# A nanobody against a Spiroplasma acyl carrier protein

The starting design was a 122-residue nanobody with no reliably predicted position on its target, an acyl carrier protein from an unclassified Spiroplasma. All structures and effects on binding described here were computed predictions, not measurements.

Target: MNWLAEIAKLLKEKKGIKVKISLETNFRNLGLDSLELMDLIILAEEEYKFRIPDNKLSDINTVQDLIIIIEEVVNSNS

Starting nanobody: QVQLQESGGGLVQAGGSLRLSCAVSGSYSDDTVFGWYRQAPGKQREFVASIALSGRTSYRDSVKGRFTISRDNAKNTVYLQMNSLKPEDTAVYYCNALEGYDLGEDEEYQYWGQGTQVTVSS

Predicted complex (target, then binder):
């Protein structure tokens, strides 16, 4: 799964964000507050059928932080 | 636009060490993050480690403390030092460069090497 592309699509569809993003992009620099970031995470969990443990949510600041956690969760369920 | 060439794979006994190299050529943006991924037979490709041009690194939890990613800017080469190798580290290791995703153009700028086999025997 290409998670950068999937997160980009969610950002465009659900939040209207149309800028270039990279693994180093911080969600606050995209204008997302903590509540909006949680909404994005919930959308991803529902769309792709995974669950991020609550104790890892505070570790998510950049796009890469999110992708690393998603990949670990998705691969451990297989 | 970016070309990646891995080397340094091979057969090693458990507890041993290997250093993988990824020669980088071509043009890439300042936002580029280089990384190593691996894929074992019958499994999905998984993240191992990454290094941004700023020097910021990230690691998969299962390799923290055993693997070290580094970059030699003068040689345009990314390294993965793998210590305390385990049989579960056996996989094809791929070098990766990810410049980003342009939401306005719906274009991703990502490049992969051909892979190098690492086999860890017990």
């Amino acid at each position: 799964m290409n998670w950068l592309a999937e997160i980009a699509k969610l950002l465009k569809e659900k939040k209207g964000i149309k800028v270039k993003i990279s693994l180093e992009t911080n969600f606050r620099n995209l204008g997302l507050d903590s509540l909006e970031l949680m909404d994005l995470i919930i959308l991803a969990e529902e769309e792709y059928k995974f669950r991020i443990p609550d104790n890892k949510l505070s570790d998510i600041n950049t796009v890469q932080d999110l992708i690393i956690i998603i990949e670990e969760v998705v691969n451990s369920n297989s | 636009q970016v070309q990646l060439q891995e080397s340094g794979g091979g057969l090693v006994q458990a507890g041993g060490s290997l250093r993988l190299s990824c020669a980088v050529s071509g043009s890439y943006s300042d936002d580029t993050v280089f990384g190593w991924y691996r894929q074992a037979p019958g499994k999905q490709r998984e993240f191992v480690a990454s290094i941004a041009l700023s020097g910021r690194t990230s690691y998969r939890d299962s390799v923290k403390g055993r693997f070290t990613i580094s970059r030699d800017n003068a040689k345009n080469t990314v390294y993965l030092q793998m210590n305390s190798l385990k049989p579960e580290d056996t996989a094809v290791y791929y070098c990766n460069a990810l410049e980003g995703y342009d939401l306005g153009e719906d274009e991703e700028y990502q490049y992969w090497g051909q892979g190098t086999q690492v086999t860890v025997s017990s």

Residues are numbered sequentially along each chain, without antibody-specific numbering. Replacements were always made in the nanobody, on the best design so far.

## The CDR2 and CDR3 loops

The first round changed serine 54 to asparagine in CDR2 and aspartate 102 to tyrosine in CDR3. Neither original residue had a definable partner. When the pair was modeled, the complex was destabilized. Its arrangement remained uncertain, so no contact could explain why.

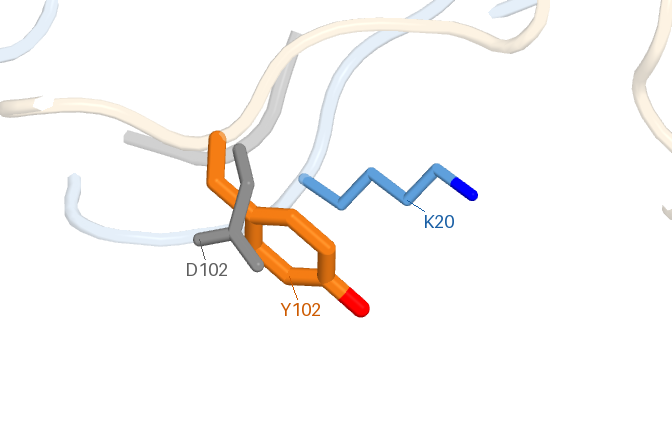
Aspartate 102 to tyrosine near target Lys20, with the old side chain gray, the new one orange and target residues blue. These views use one predicted model apiece and draw its polar contacts as dashes; only those that persist from model to model count as bonds in the text.

Round two changed serine 50 to asparagine in CDR2 and leucine 98 to tryptophan in CDR3, again without known contacts. The binder was predicted to lose affinity relative to the starting design. Both side chains had grown, but without a settled position, crowding was only a guess.

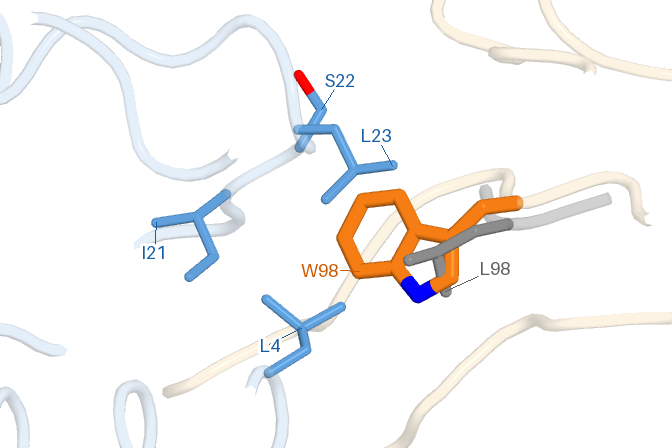
Leucine 98 to tryptophan, with target Leu4, Ile21, Ser22 and Leu23.

Round three changed serine 50 to leucine and, in CDR3, tyrosine 101 to asparagine, whose original contacts were likewise unknown. As a result, predicted affinity was lost. Removing an aromatic ring may have cost packing surface, though the model remained too uncertain to tell.

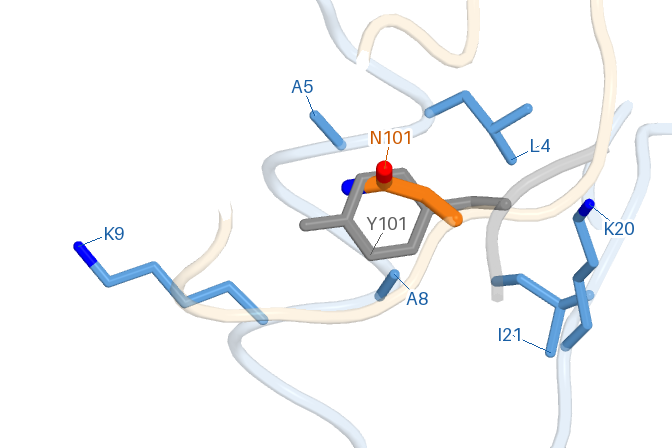
Tyrosine 101 to asparagine, with target Leu4, Ala5, Ala8, Lys9, Lys20 and Ile21.

Round four changed only glycine 104 to glutamate, at a CDR3 position with no established partner. The modeled complex was stabilized, and the replacement was kept. The nanobody now had a defined position, with Glu104 grazing target Lys12 and Lys18. A negative charge plausibly suited these lysines, and replacing glycine may have stiffened the loop.

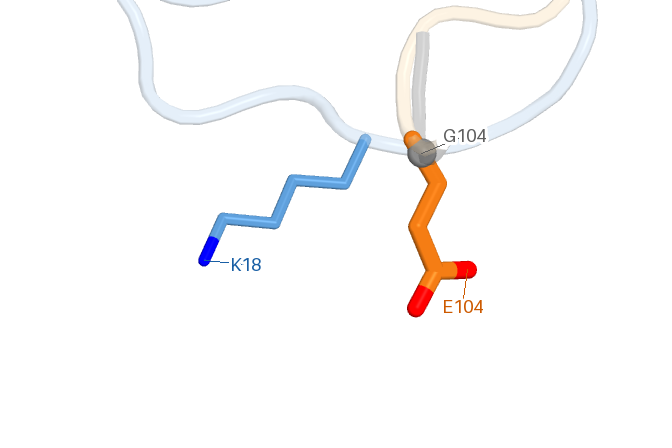
Glycine 104 to glutamate, with target Lys18.

## Arg56 and the middle of CDR3

Round five changed arginine 56 to leucine in CDR2 and aspartate 102 to tyrosine. Arg56 had formed a salt bridge with target Glu24, while Asp102 had brushed target Lys20. The binder was predicted to show a large loss in affinity against the best design so far, and its placement became uncertain. Each replacement removed a charge complementary to its neighbor, so either could have been responsible.

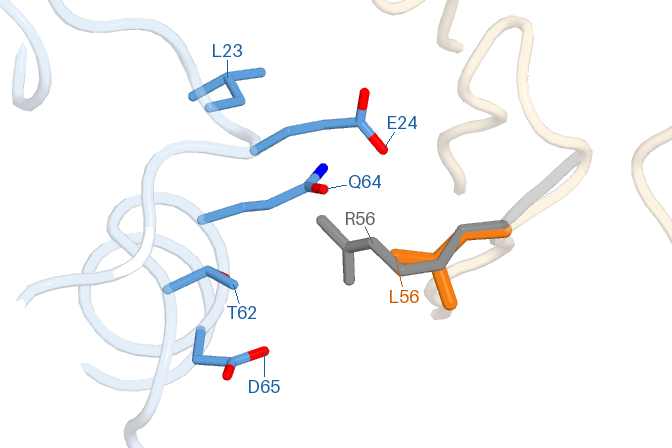
Arginine 56 to leucine, laid onto the earlier design's pose, with target Leu23, Glu24, Thr62, Gln64 and Asp65.

Round six changed aspartate 102 to serine and leucine 103 to methionine. Next to Asp102 and its light contact with Lys20, Leu103 had rested against target Ala8, Ile17, Lys18 and Val19, with a backbone hydrogen bond to Lys12. Predicted affinity fell, and the model no longer placed the binder reliably. The missing charge or the more flexible methionine may have loosened the loop's fit.

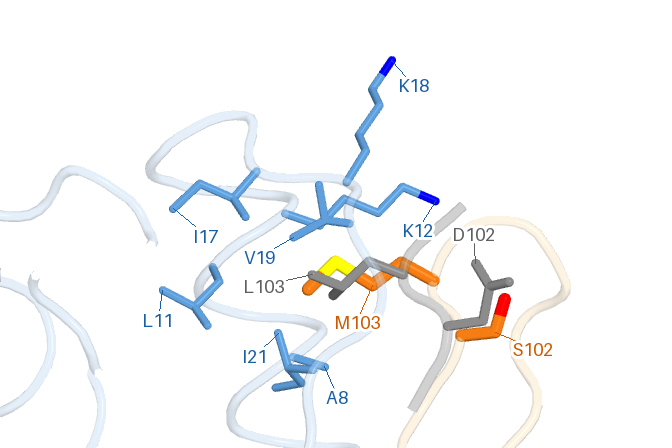
Leucine 103 to methionine and aspartate 102 to serine, with target Ala8, Leu11, Lys12, Ile17, Lys18, Val19 and Ile21.

Round seven changed arginine 56 to tyrosine and leucine 103 to tyrosine, altering both the Glu24 salt bridge and the packing around target Ala8. The modeled complex was strongly destabilized and had no dependable arrangement. Tyrosine could not supply arginine's charge, and its ring may have been too bulky at position 103.

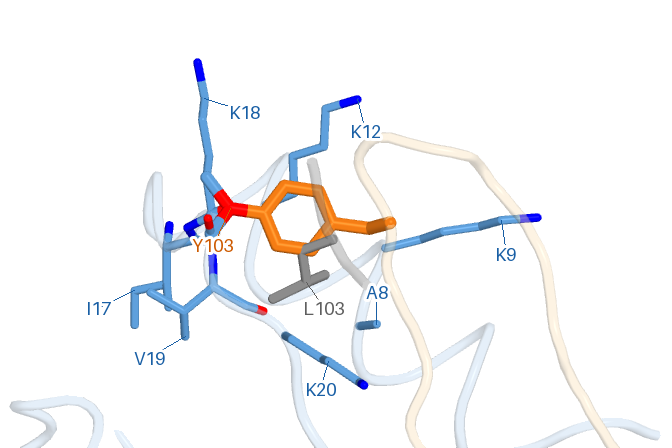
Leucine 103 to tyrosine, with target Ala8, Lys9, Lys12, Ile17, Lys18, Val19 and Lys20.

## Around target Leu4

Round eight changed serine 29 to phenylalanine in CDR1 and tyrosine 101 to isoleucine. Ser29 had made no consistent contact. Tyr101 had lain against helical target residues Leu4, Ala5 and Ala8 and shared a backbone-to-backbone hydrogen bond with Ile21. Predicted affinity was about level with the best design so far, and the pair was not kept.

Ile101 retained that bond and packed against Leu4, Ala5 and Ile21, suggesting that another sizable hydrophobic residue could serve. Phe29 only skimmed Lys20. Elsewhere, changes may have offset one another: binder Asp31 gained a salt bridge to Lys20, for example, while Leu103 lost its bond to Lys12.

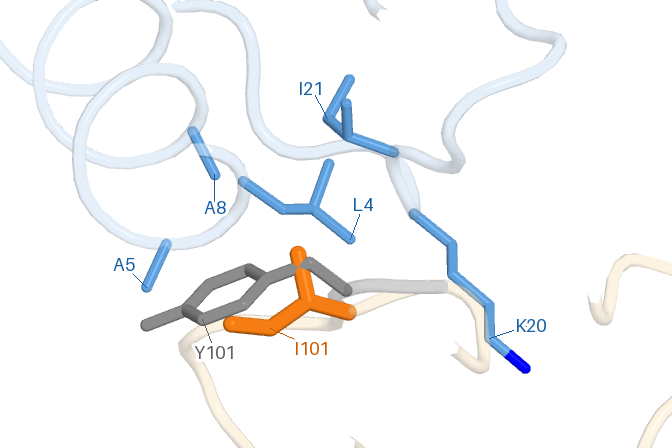
Tyrosine 101 to isoleucine, with target Leu4, Ala5, Ala8, Lys20 and Ile21.

Round nine changed leucine 98 to phenylalanine and glutamate 99 to aspartate. Leu98 had packed against target Leu4 and Leu23, and Glu99 had lightly touched Lys20 and Ser22. Predicted affinity was neither gained nor lost, and both replacements were set aside. Phe98 met the same leucines, and Asp99 made a backbone hydrogen bond to Lys20. Conserving hydrophobicity and charge probably left the fit much as it was.

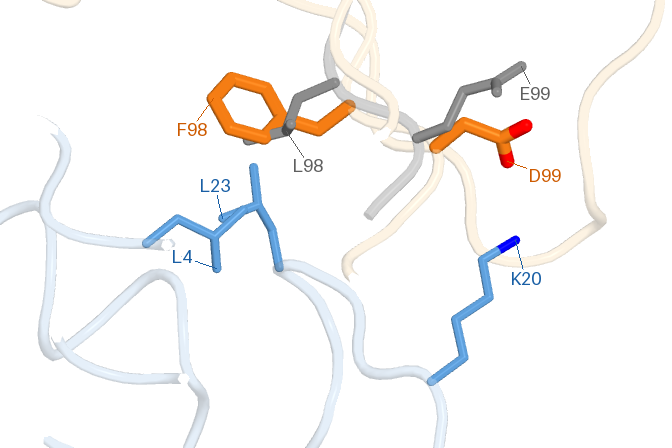
Leucine 98 to phenylalanine and glutamate 99 to aspartate, with target Leu4, Lys20 and Leu23.

Round ten changed glutamate 108 to leucine and glutamine 110 to aspartate, both in CDR3. Glu108 had hydrogen-bonded to target Asn2 and lain against Leu4, while Gln110 had just reached Asn2. The modeled complex was greatly stabilized, and both replacements were carried forward.

Leu108 now packed against Asn2, and Asp110 took over hydrogen bonding to it. Binder Leu103 also shifted, gaining packing with Lys12 and Ile21 and leaving Val19. Moving a charge away from hydrophobic Leu4 while preserving a polar partner for Asn2 may have helped, although the two effects could not be separated.

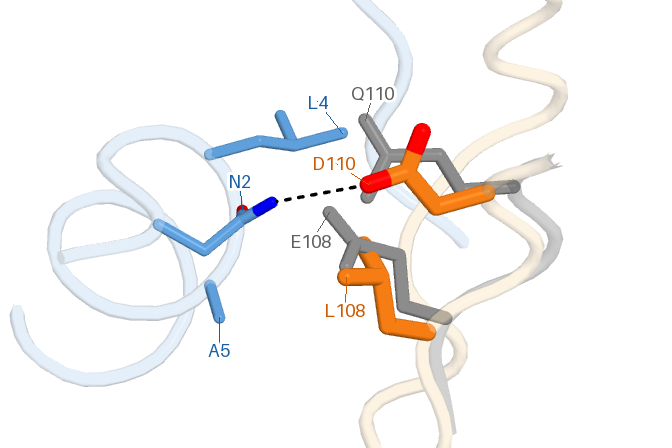
Glutamate 108 to leucine and glutamine 110 to aspartate, with target Asn2, Leu4 and Ala5.

## Around target Leu23 and Gln64

Round eleven changed valine 33 to isoleucine in CDR1 and arginine 56 to methionine. Val33 had packed against target Leu23. Arg56 by now formed salt bridges with Glu24 and Asp65 and a hydrogen bond with Gln64. The binder was predicted to lose much of its affinity, and it no longer held a defined position. Methionine could not reproduce that polar network, which seemed the likelier cause, though the larger isoleucine may have contributed.

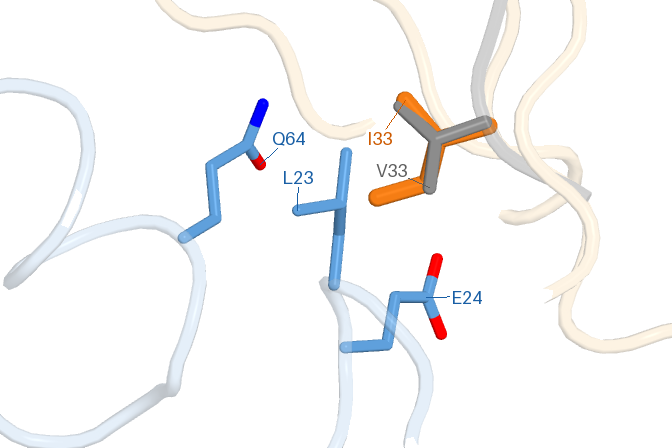
Valine 33 to isoleucine, with target Leu23, Glu24 and Gln64.

Round twelve changed leucine 98 to isoleucine and, also in CDR3, glutamate 105 to lysine. Leu98 had touched target Leu4 and Leu23, whereas Glu105 had no regular partner. Predicted affinity was gained, and this became the best design so far. Ile98 kept Leu23, while binder Leu108 picked up Leu4, perhaps a better division of the hydrophobic surface. Lys105 made no lasting contact, so any contribution from it was presumably indirect.

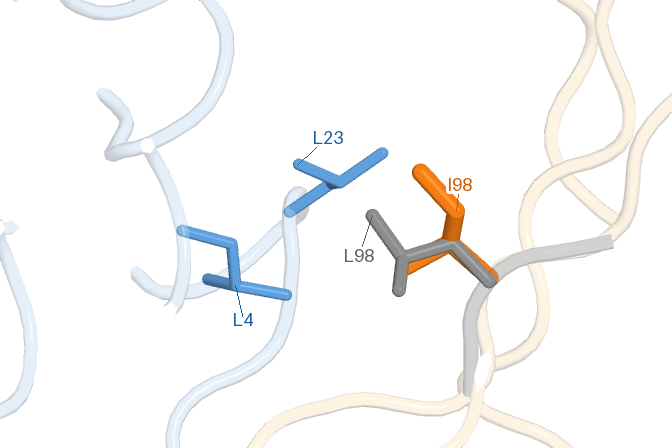
Leucine 98 to isoleucine, with target Leu4 and Leu23.

Round thirteen changed threonine 32 to isoleucine, at a CDR1 position without consistent target contact. The modeled complex was essentially unaffected, and the replacement was dropped. Ile32 also stayed clear of the target, so its added hydrophobicity apparently had nothing to act on.

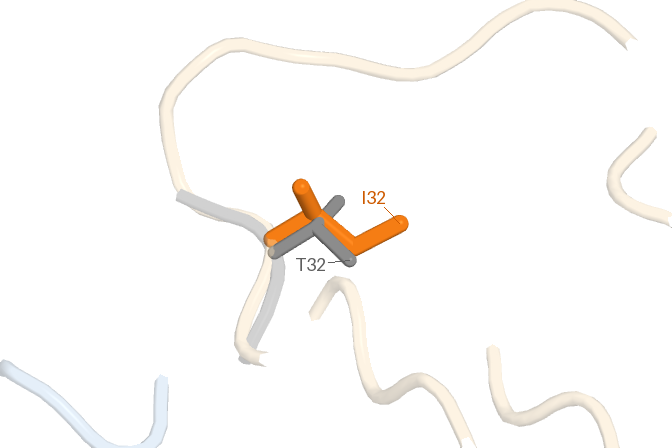
Threonine 32 to isoleucine, with no target residue close enough to be drawn.

Round fourteen changed serine 29 to glutamate and, in CDR2, serine 58 to leucine. Ser29 had grazed target Lys20, and Ser58 had grazed Gln64 and Ile68. Predicted affinity roughly matched that of the best design so far, which stayed in place. Glu29 formed no salt bridge. Leu58 packed against Gln64 and Ile68, and binder Val33 reached Glu24, but Leu103 lost its backbone bond to Lys12, possibly canceling these gains.

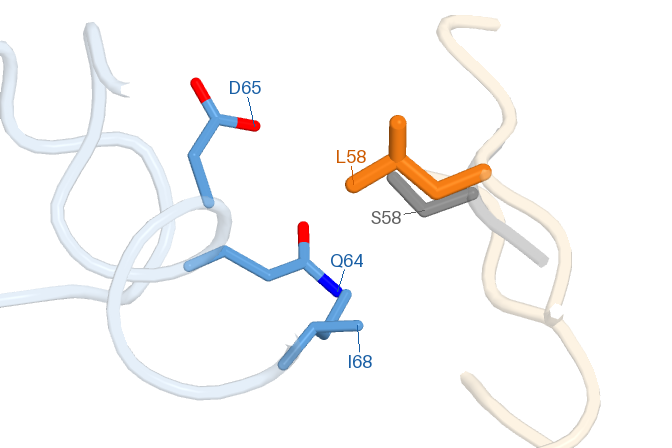
Serine 58 to leucine, with target Gln64, Asp65 and Ile68.

Round fifteen changed valine 33 to lysine and arginine 56 to tyrosine. Val33 had rested on target Leu23, and in this model Arg56 had hydrogen-bonded to Gln64. Predicted affinity dropped sharply. Lys33 kept Leu23, formed a salt bridge with Glu24 and bonded to Gln64, but Tyr56 had no steady partner. Binder Ala52 also lost its packing on Glu24, and framework Asp61 lost its salt bridge to target Lys56. A nearby positive charge apparently could not stand in for the arginine.

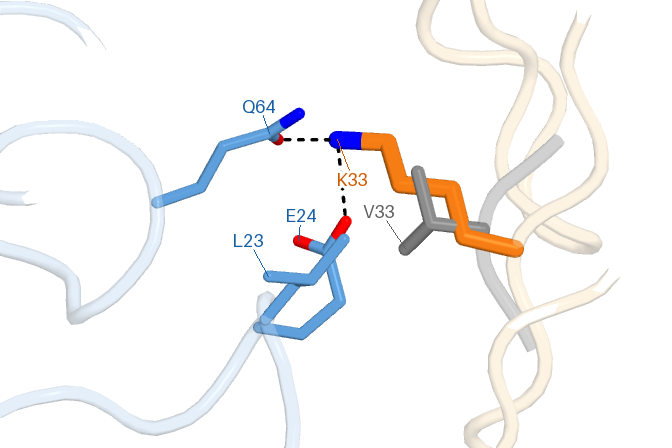
Valine 33 to lysine, with target Leu23, Glu24 and Gln64.

## CDR3 and the target's lysines

Round sixteen changed leucine 103 to valine and glutamate 107 to lysine. Leu103 had packed against target Ala8, Lys12, Ile17, Lys18 and Ile21, with its backbone bond to Lys12, while Glu107 had no regular partner. The modeled complex was stabilized, and both replacements were kept.

Val103 lay against Ala8, Lys9, Lys12 and Lys18. Binder Glu104 now packed on Lys18, while Leu108 left Leu4. The smaller valine may have let the loop settle among the hydrocarbon stems of the lysines. Lys107 made no steady contact, but an indirect effect of its reversed charge could not be excluded.

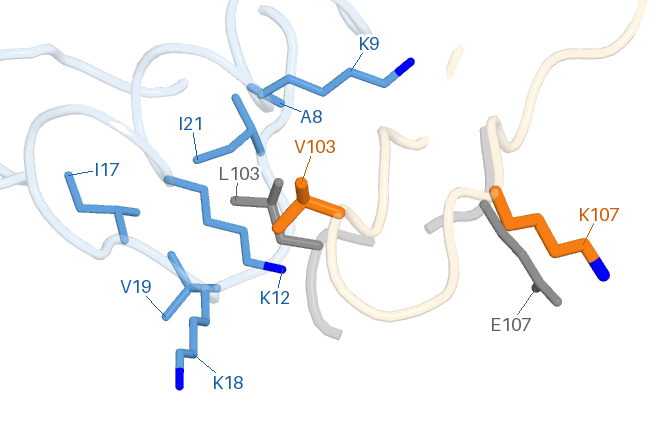
Leucine 103 to valine and glutamate 107 to lysine, with target Ala8, Lys9, Lys12, Ile17, Lys18, Val19 and Ile21.

## The whole interface

The design from round sixteen was the best overall, with a confidently modeled interface and far better predicted binding than the start. It carried Ile98, Val103, Glu104, Lys105, Lys107, Leu108 and Asp110, all in CDR3.

Final nanobody: QVQLQESGGGLVQAGGSLRLSCAVSGSYSDDTVFGWYRQAPGKQREFVASIALSGRTSYRDSVKGRFTISRDNAKNTVYLQMNSLKPEDTAVYYCNAIEGYDVEKDKLYDYWGQGTQVTVSS

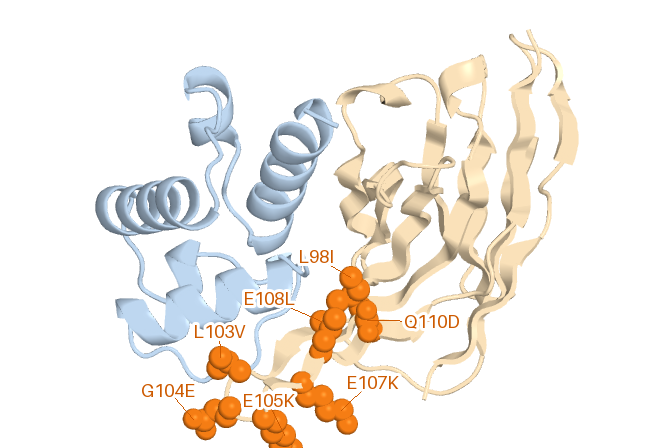
The final complex, with the target pale blue, the binder pale orange and side chains that differ from the start as orange spheres.

The predictions favored a CDR3 that laid hydrophobic side chains along the target's Leu4–Lys12 helix and the neighboring loop. That meant a sizable residue at 101 over Leu4, Ala5 and Ala8, with its backbone bonded to Ile21, and a compact one at 103. Binder Ile98 and Val33 covered target Leu23. Acidic residues suited the surrounding lysines, with Glu104 against Lys18 and Asp106 forming a salt bridge to Lys9. Leu108 and Asp110 were favored as a pair, although neither was among the main contacts of the final model.

Across the interface, the models favored arginine at 56, which finally bonded to target Thr62 and formed a salt bridge with Asp65. Binder Ser50 hydrogen-bonded to Gln64, and the framework contributed Phe47 against Ile68 and Asp61 paired with Lys56, despite the like charge of nearby target Glu72.

Above all, the predictions argued against replacing Arg56: every variant lacking it fared far worse, though each carried a second replacement. With the same caveat, they discouraged replacing Ser50 or Asp102, or placing tryptophan at 98, asparagine at 101, or methionine or tyrosine at 103.